# Reshaping a minibinder for a Lentimonas protein

The binder covers a largely helical surface where acidic side chains lie among aromatic and other nonpolar ones, with tryptophan-bearing loops alongside. The target is an unannotated protein, or possibly one domain of it, from an unclassified Lentimonas.

Target sequence: MNLPQDWICYQKTNDDKYWDAVDHVMDLTSSNPEALWNFIKETLNSPDCDDTVISNLAAGPLEDLMNRKGKQFIDRVVVEARQSVKFNNLLGGVWESGIDPEVWQKIESIRKKVW

Starting design, a 94-residue minibinder: MKKSLRKKKLSPKELLEMIYELNSYVAREAKKAPRPDDRKEVRRELYDFAQEIAVSVRELKKEDPKVTREIIEFFAEVKEESEDLIEKLKKKKR

Predicted structure:
Amino acid sequence: MNLPQDWICYQKTNDDKYWDAVDHVMDLTSSNPEALWNFIKETLNSPDCDDTVISNLAAGPLEDLMNRKGKQFIDRVVVEARQSVKFNNLLGGVWESGIDPEVWQKIESIRKKVW
Amino acid sequence: MKKSLRKKKLSPKELLEMIYELNSYVAREAKKAPRPDDRKEVRRELYDFAQEIAVSVRELKKEDPKVTREIIEFFAEVKEESEDLIEKLKKKKR
């Protein structure tokens, strides 16, 4: 299984044969948040990443990571958002819902656009 | 619950109705406690329906970001409950 590739394919097609990738990514938040962080960066930089993939990546995996592990990852999020225009733009799709107020303040202050 | 919606842009009222439908489905499936054989399909349906609503919210937000704020807040609550159920339905191994 190529996790970023199969996950992207599900976002574009909803085809059941790619569902196991979606299921695995949802597990990573609790089982291996470091792998989820790497997955998010790899997926964002994939040549197959389009606007649909970016929207789902922000609203799904990235928002889930920040909801559940925001304090652990917020410093890395700030660094990445300063260094990558693509990652900064990705944060524009993250909703405050459930995110720790201190973590949310930092997300809101670093991202340049909300969409 | 419909599996493959090909709806175009929805009015705010129609979008709210879809969100209420997802909320009702979440509540019903949480009480029903689906059998192990049915859990994958329920988890896929929850995921796919939430994604379809999210696309519609994003399209409406492009047209009038201020009008959609309450809809977005409501959907975020329902989406979180949907995701919690998706997780609960997975963990049932013996």

All structures and outcomes here are computed, and none has been measured. Each candidate mutates the running best, initially the starting design, and is compared with it. Mutations are always in the binder, and target residues are identified as such.

## 1. F75Y+K90I

Binder F75 rests against target W95, while K90 forms salt bridges with target D23 and D27. Suppose F75Y+K90I were introduced: what would happen to binding?

Prediction: It would probably weaken sharply. Y75 still meets the tryptophan, but I90 has no lasting contact. Removing a positive charge beside these aspartates is a plausible cause, even though binder R43 picks up target D27.

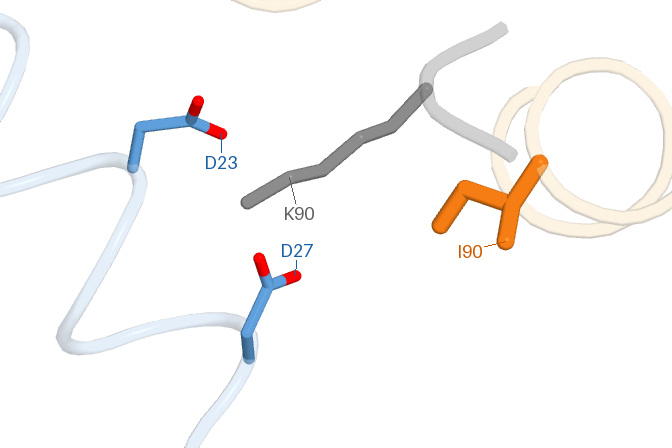
K90I near target D23 and D27, with the old side chain gray, the new one orange and target residues blue. Only one of the repeated predictions is pictured each time, with dashes for its possible hydrogen bonds; only those that persist from model to model count as bonds in the text.

## 2. Q51R+K90R

Binder Q51 hydrogen-bonds to target Q11, and K90 pairs with target D23 and D27. Does Q51R+K90R hurt binding?

Prediction: No, it helps, and this candidate becomes the running best. R90 keeps the salt bridges. R51 retains target Q11, takes over hydrogen bonding to target N14 from binder D48, and lies against target Y10 and N56. Arginine's reach and broad polar tip may explain the gain, though neither mutation is tested alone.

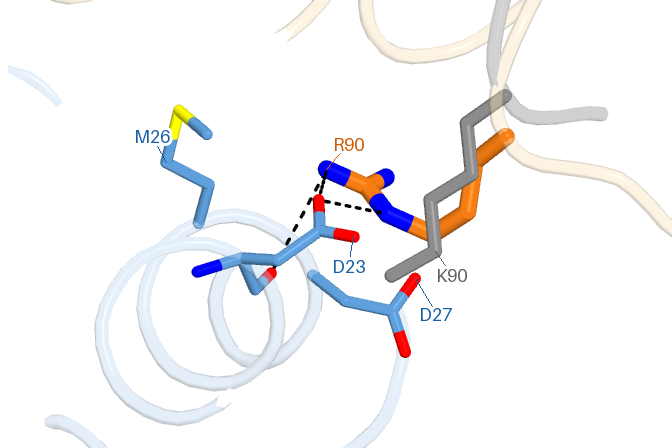
K90R with target D23, M26 and D27.

## 3. R43A+R44I

Binder R43 pairs with target D23. R44 pairs with target D16, hydrogen-bonds to target Y10 and the N14 backbone, and touches target W19. How does R43A+R44I affect recognition?

Prediction: Recognition suffers badly. I44 keeps only target W19, which A43 just grazes. Stripping both charges from an acidic patch may be too much, but the blame cannot be divided.

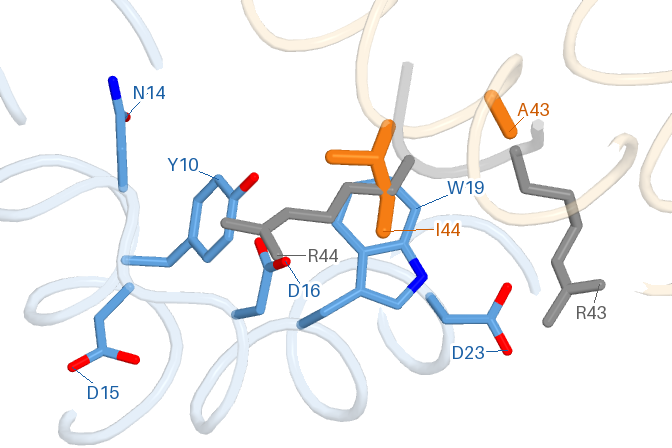
R43A+R44I with target Y10, D16, W19 and D23.

## 4. R58M+R90W

Binder R58 hydrogen-bonds to the backbone of target G93 and leans on target W115; R90 bridges target D23 and D27. What would R58M+R90W do to binding?

Prediction: It would likely become much weaker. M58 nestles against target S55, A59 and W115, while W90 finds no stable partner. The new nonpolar contacts apparently cannot repay the lost polar ones.

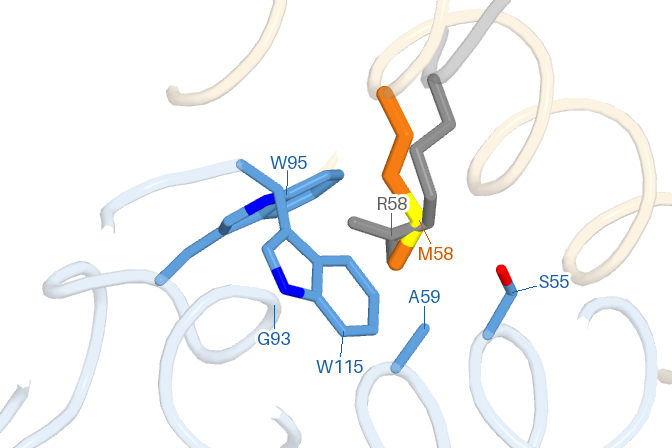
R58M with target S55, A59, G93 and W115.

## 5. Y47I+R51Y

Binder Y47 sits among target Y10, W19, V22 and M26 and hydrogen-bonds to target Q11, as R51 also does. Is Y47I+R51Y harmful to binding?

Prediction: Yes, severely. No reliable binding arrangement emerges, so the new contacts are unknown. Isoleucine may fill the aromatic site poorly, and tyrosine may be unable to replace arginine's polar links.

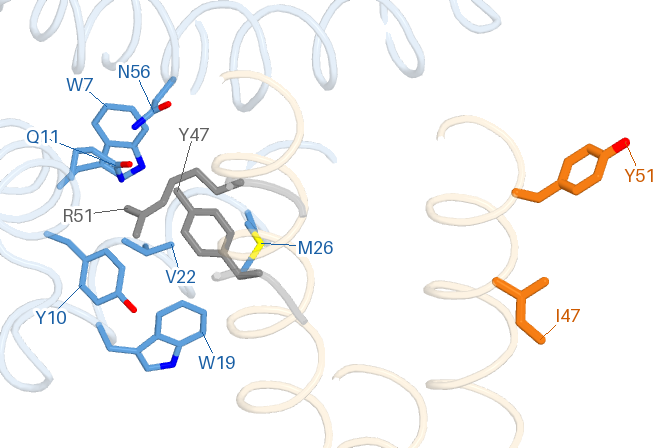
Y47I+R51Y laid onto the earlier design's pose, with target Y10, Q11, W19 and M26.

## 6. K40H+K61Y

Binder K40 touches target W19 and pairs with target D20; K61 hydrogen-bonds to the backbone of target W115. What is the effect of K40H+K61Y on recognition?

Prediction: Recognition suffers. H40 stays against target W19 but exchanges the salt bridge for a hydrogen bond to target D16. Y61 meets target V114 and gives up the backbone bond. Either lysine's charged tip could be missed.

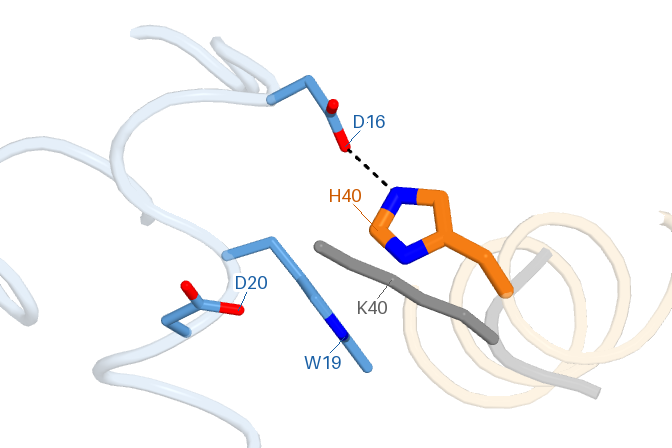
K40H with target D16, W19 and D20.

## 7. R51A+K61Y

Binder R51 reaches target Y10, Q11, N14 and N56, and K61 holds the backbone of target W115. Suppose the binder carried R51A+K61Y: how would binding change?

Prediction: It would probably weaken. A51 falls short of the target. Y61 touches target W95 and V114, while binder V57 and F75 lose W95. The tyrosine may crowd its neighbours here, adding to the loss of R51.

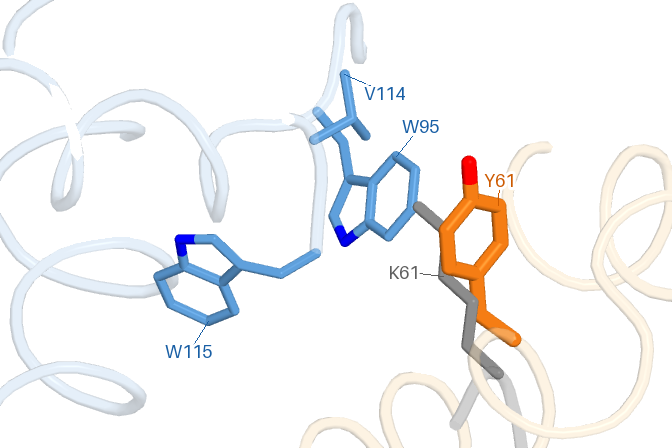
K61Y with target W95, V114 and W115.

## 8. R44F+D84R

Binder R44 makes polar links to target Y10, N14 and D16, while D84 pairs with target R68. Does R44F+D84R hurt binding?

Prediction: Yes, greatly. F44 lies against target Y10, D16 and W19 without polar bonds, and R84 makes no lasting contact. A bulky ring at 44 or a positive charge near target R68 could be responsible.

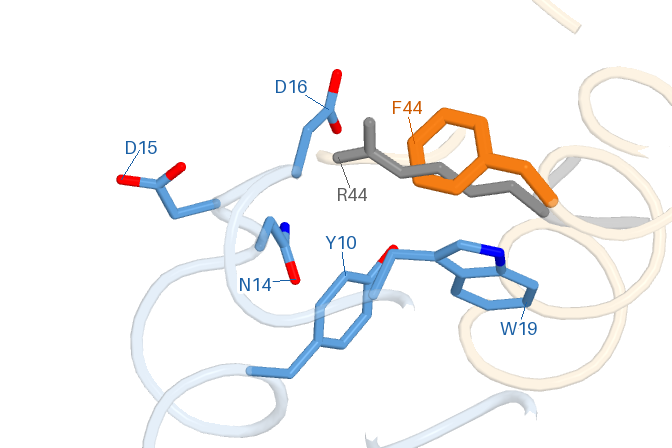
R44F with target Y10, N14, D16 and W19.

## 9. E83A+D84P

Binder E83 lies near the like-charged target D64, and D84 pairs with target R68. How well is the target recognised after E83A+D84P?

Prediction: Recognition looks essentially the same, and the running best stays. Neither new residue engages the target, and binder K92 gains a salt bridge to target D27. Relief from repulsion may offset the lost pairing and proline's usual strain on a helix.

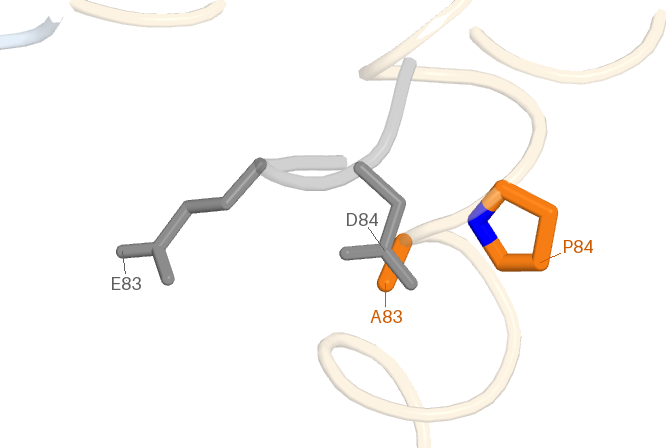
E83A+D84P, with the old binder laid onto the new pose and no target residue close enough to draw.

## 10. Y47F+R51N

Binder Y47 and R51 both touch target Y10 and hydrogen-bond to target Q11. What would happen to binding with Y47F+R51N?

Prediction: It would likely drop steeply, and the binder cannot be placed with confidence. Phenylalanine lacks tyrosine's hydroxyl, and asparagine is much shorter than arginine. Since R51A was less damaging in candidate 7, the hydroxyl may matter, though the accompanying mutations differ.

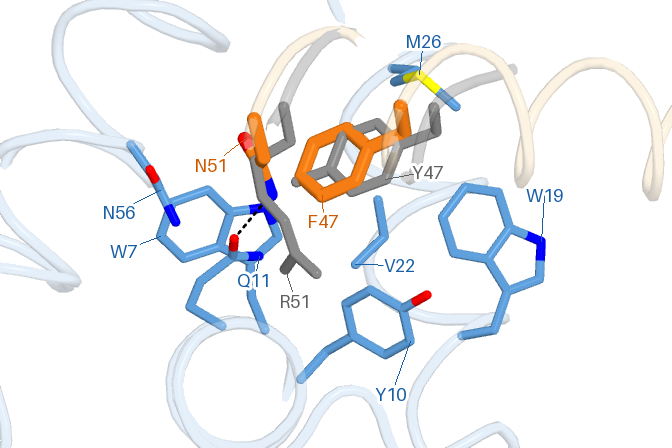
Y47F+R51N with target Y10, Q11, W19 and N56.

## 11. R44K+F75L

Binder R44 bonds to target Y10, N14 and D16, while F75 rests on target W95. Does binding suffer from R44K+F75L?

Prediction: Yes, heavily. K44 keeps the salt bridge to target D16 but loses the other hydrogen bonds, and L75 no longer holds the tryptophan. Losing that nonpolar contact may be an important part of the cost.

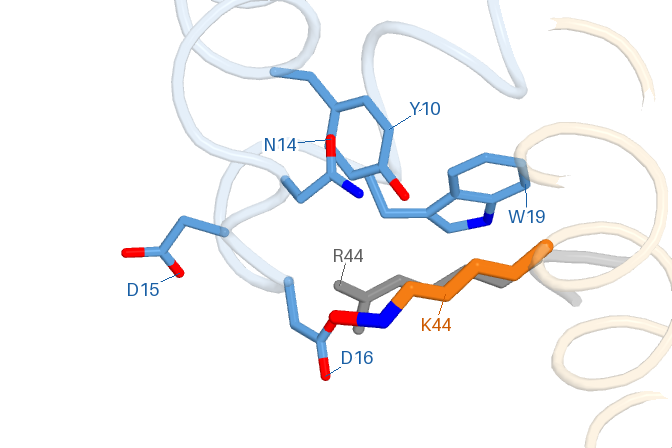
R44K with target Y10, N14, D16 and W19.

## 12. K79I+R90K

Binder K79 pairs with target E63 and hydrogen-bonds to the backbone of target A59; R90 spans target D23 and D27. What does K79I+R90K mean for recognition?

Prediction: Recognition is far poorer. I79 has no stable contact, and K90 retains only target D27. Because lysine served at 90 in the starting design, suspicion falls more on the lost charge at 79.

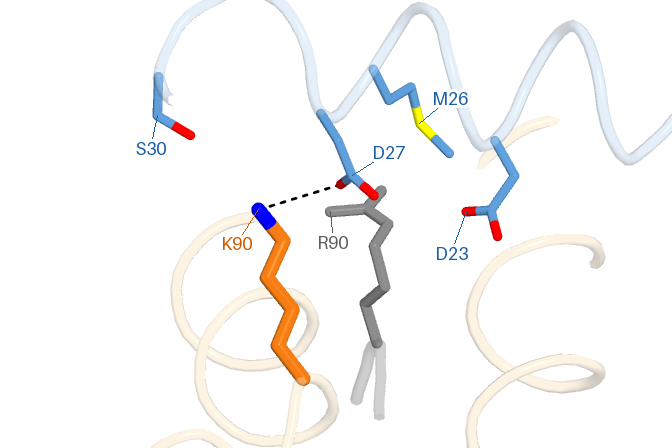
R90K with target D23, M26, D27 and S30.

## 13. R51K+F75V

Binder R51 contacts target Y10, Q11, N14 and N56, and F75 meets target W95. If R51K+F75V were introduced, how would binding respond?

Prediction: It would probably weaken. K51 keeps all those partners except Y10, and V75 still touches the tryptophan. Both replacements offer less flat surface to an aromatic ring, which may explain the decline.

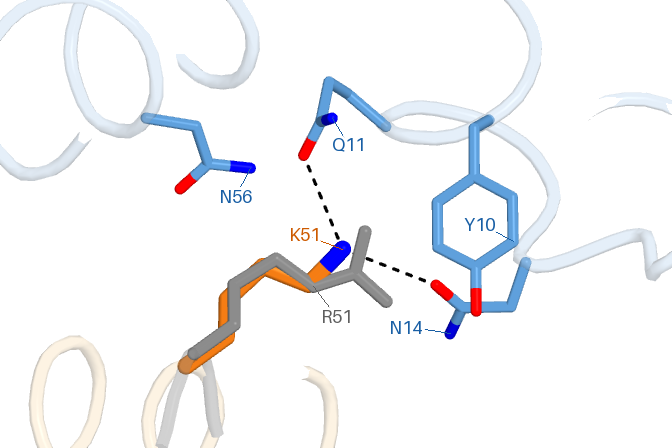
R51K with target Y10, Q11, N14 and N56.

## 14. D48Y+E87G

Binder D48 hydrogen-bonds to target Y10, and E87 pairs with target R68. Does D48Y+E87G impair binding?

Prediction: Yes, substantially. Y48 leans on target N14, binder R44 loses its hydrogen bonds to target Y10 and N14, and G87 makes no lasting contact. The larger ring may disturb this polar cluster, while glycine removes a salt bridge and could loosen the helix.

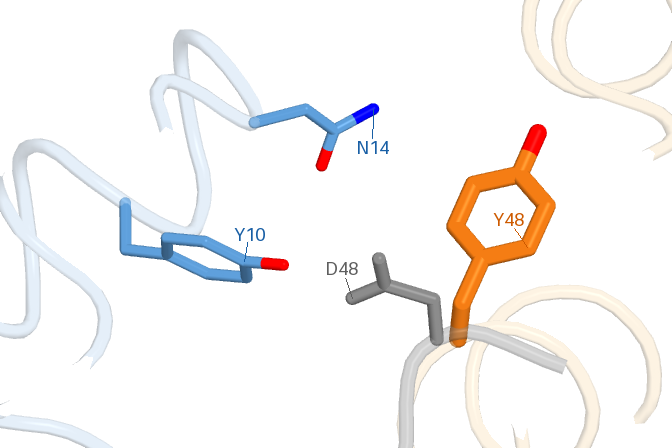
D48Y with target Y10 and N14.

## 15. F75M+R90I

Binder F75 lies against target W95, and R90 pairs with target D23 and D27. How does recognition fare with F75M+R90I?

Prediction: It deteriorates sharply. Neither replacement holds on to the target. As in candidate 1, binder R43 picks up target D27, which apparently cannot make up for the missing contacts.

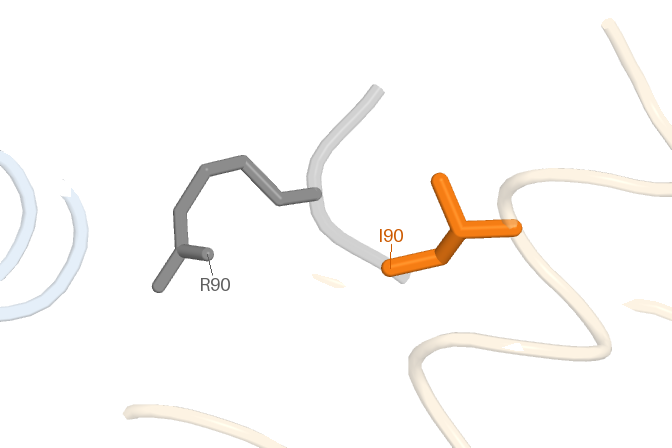
R90I, with the old binder laid onto the new pose and no target residue close enough to draw.

## 16. I72V+E87D

Binder I72 touches target W95, and E87 forms a salt bridge with target R68. Suppose I72V+E87D were made: what would become of binding?

Prediction: Probably little would change, so the running best stays. Both contacts survive, suggesting that these positions accept a shorter side chain with the same chemistry.

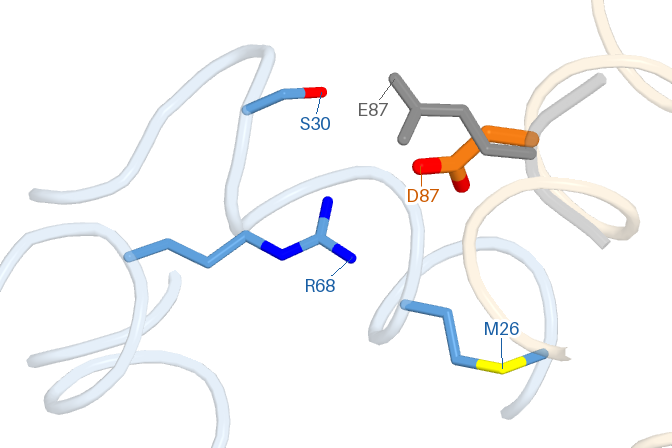
E87D with target M26, S30 and R68.

## 17. D48E+R58A

Binder D48 hydrogen-bonds to target Y10, while R58 engages target W115 and the G93 backbone. Does D48E+R58A hurt binding?

Prediction: Yes, by a wide margin. E48 preserves the hydrogen bond, but A58 is out of reach of the target. Losing arginine's hold on the tryptophan-bearing loops seems the likelier cause.

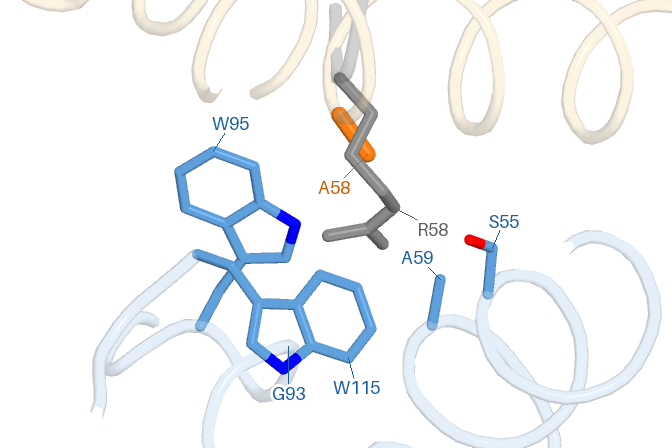
R58A with target G93, W95 and W115.

## 18. R44V+I72V

Binder R44 contacts target Y10, N14, D16 and W19, and I72 touches target W95. How does R44V+I72V influence recognition?

Prediction: Recognition looks about the same, and the running best stays. V72 keeps its contact, V44 retains only target W19, and binder K40 switches from target D20 to D16, perhaps compensating. R44's polar bonds therefore seem dispensable, so the setbacks in candidates 3, 8 and 11 may owe much to their other mutations.

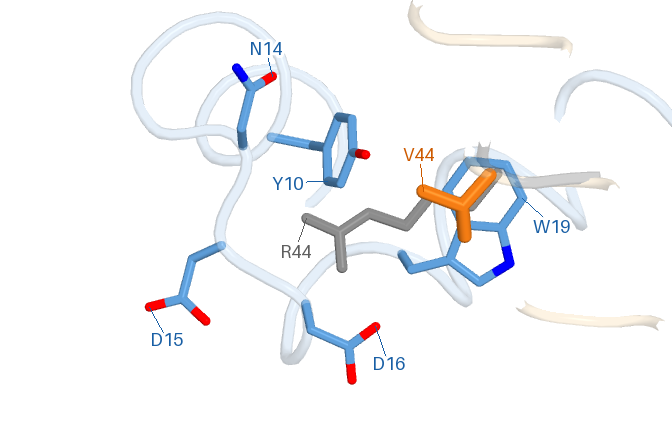
R44V with target Y10, N14, D16 and W19.

## 19. L15A+E83L

Binder L15, in the first helix, has no lasting target contact, and E83 sits near the negatively charged target D64. What would L15A+E83L do to binding?

Prediction: It would likely improve, making this the running best. A15 also stays clear of the target, while L83 brushes target M26, D64 and R68. Binder K79 gains a salt bridge to target D64, and R58 a hydrogen bond to the backbone of target W115. Replacing a repelling charge with a nonpolar side chain may help, but E83A brought no gain alongside D84P, and L15A could contribute.

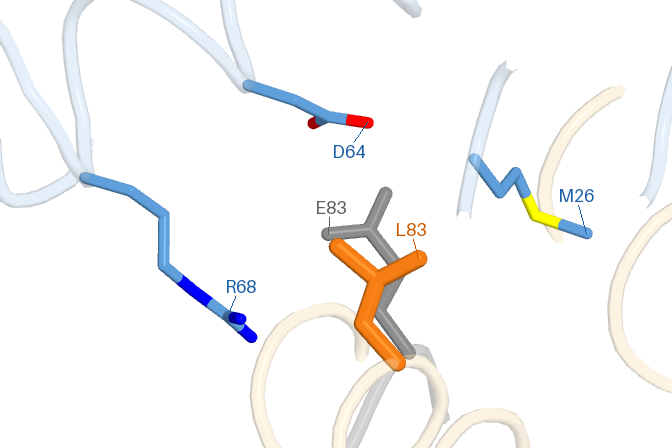
E83L with target M26, D64 and R68.

## What does this target want from a binder?

The best design overall is candidate 19, carrying L15A+Q51R+E83L+K90R. Its modelled interface is confident, and its predicted binding is far better than the starting design's.

Final sequence: MKKSLRKKKLSPKEALEMIYELNSYVAREAKKAPRPDDRKEVRRELYDFAREIAVSVRELKKEDPKVTREIIEFFAEVKEESLDLIEKLRKKKR

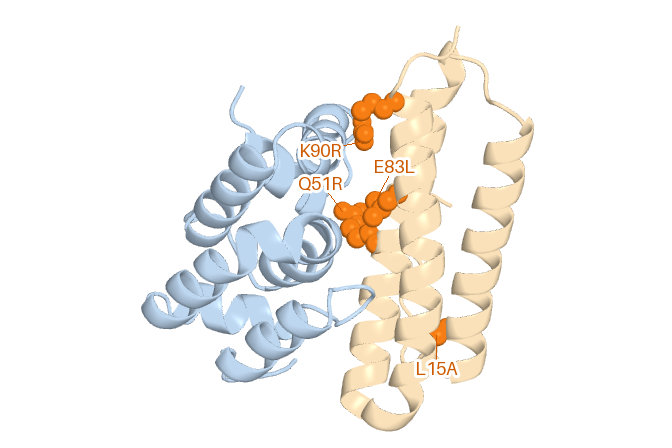
The final complex, with the target pale blue, the binder pale orange and side chains that differ from the start as orange spheres.

Mutations came in pairs, so preferences at single positions are inferences. On the binder's second helix, the predictions favor tyrosine at 47 for the nonpolar site around target Y10 and W19, with arginine at 51 reaching target Q11 and N14. They also favor a small acid at 48, and R58 and K61 to hydrogen-bond with the target's backbone around G93 and W115.

On the third helix, they favor phenylalanine at 75 against target W95, a nonpolar leucine at 83, and an acid at 87 facing target R68. Positive side chains suit the target's acidic patches: binder K40 and R43 near target D20 and D23, K79 near target E63 and D64, and R90 near target D23 and D27. Valine appears acceptable at binder positions 44 and 72.

The predictions argue against nonpolar replacements at binder positions 58, 79 and 90, bulky rings at 48 and 61, a positive charge at 84, and changing 47 and 51 together.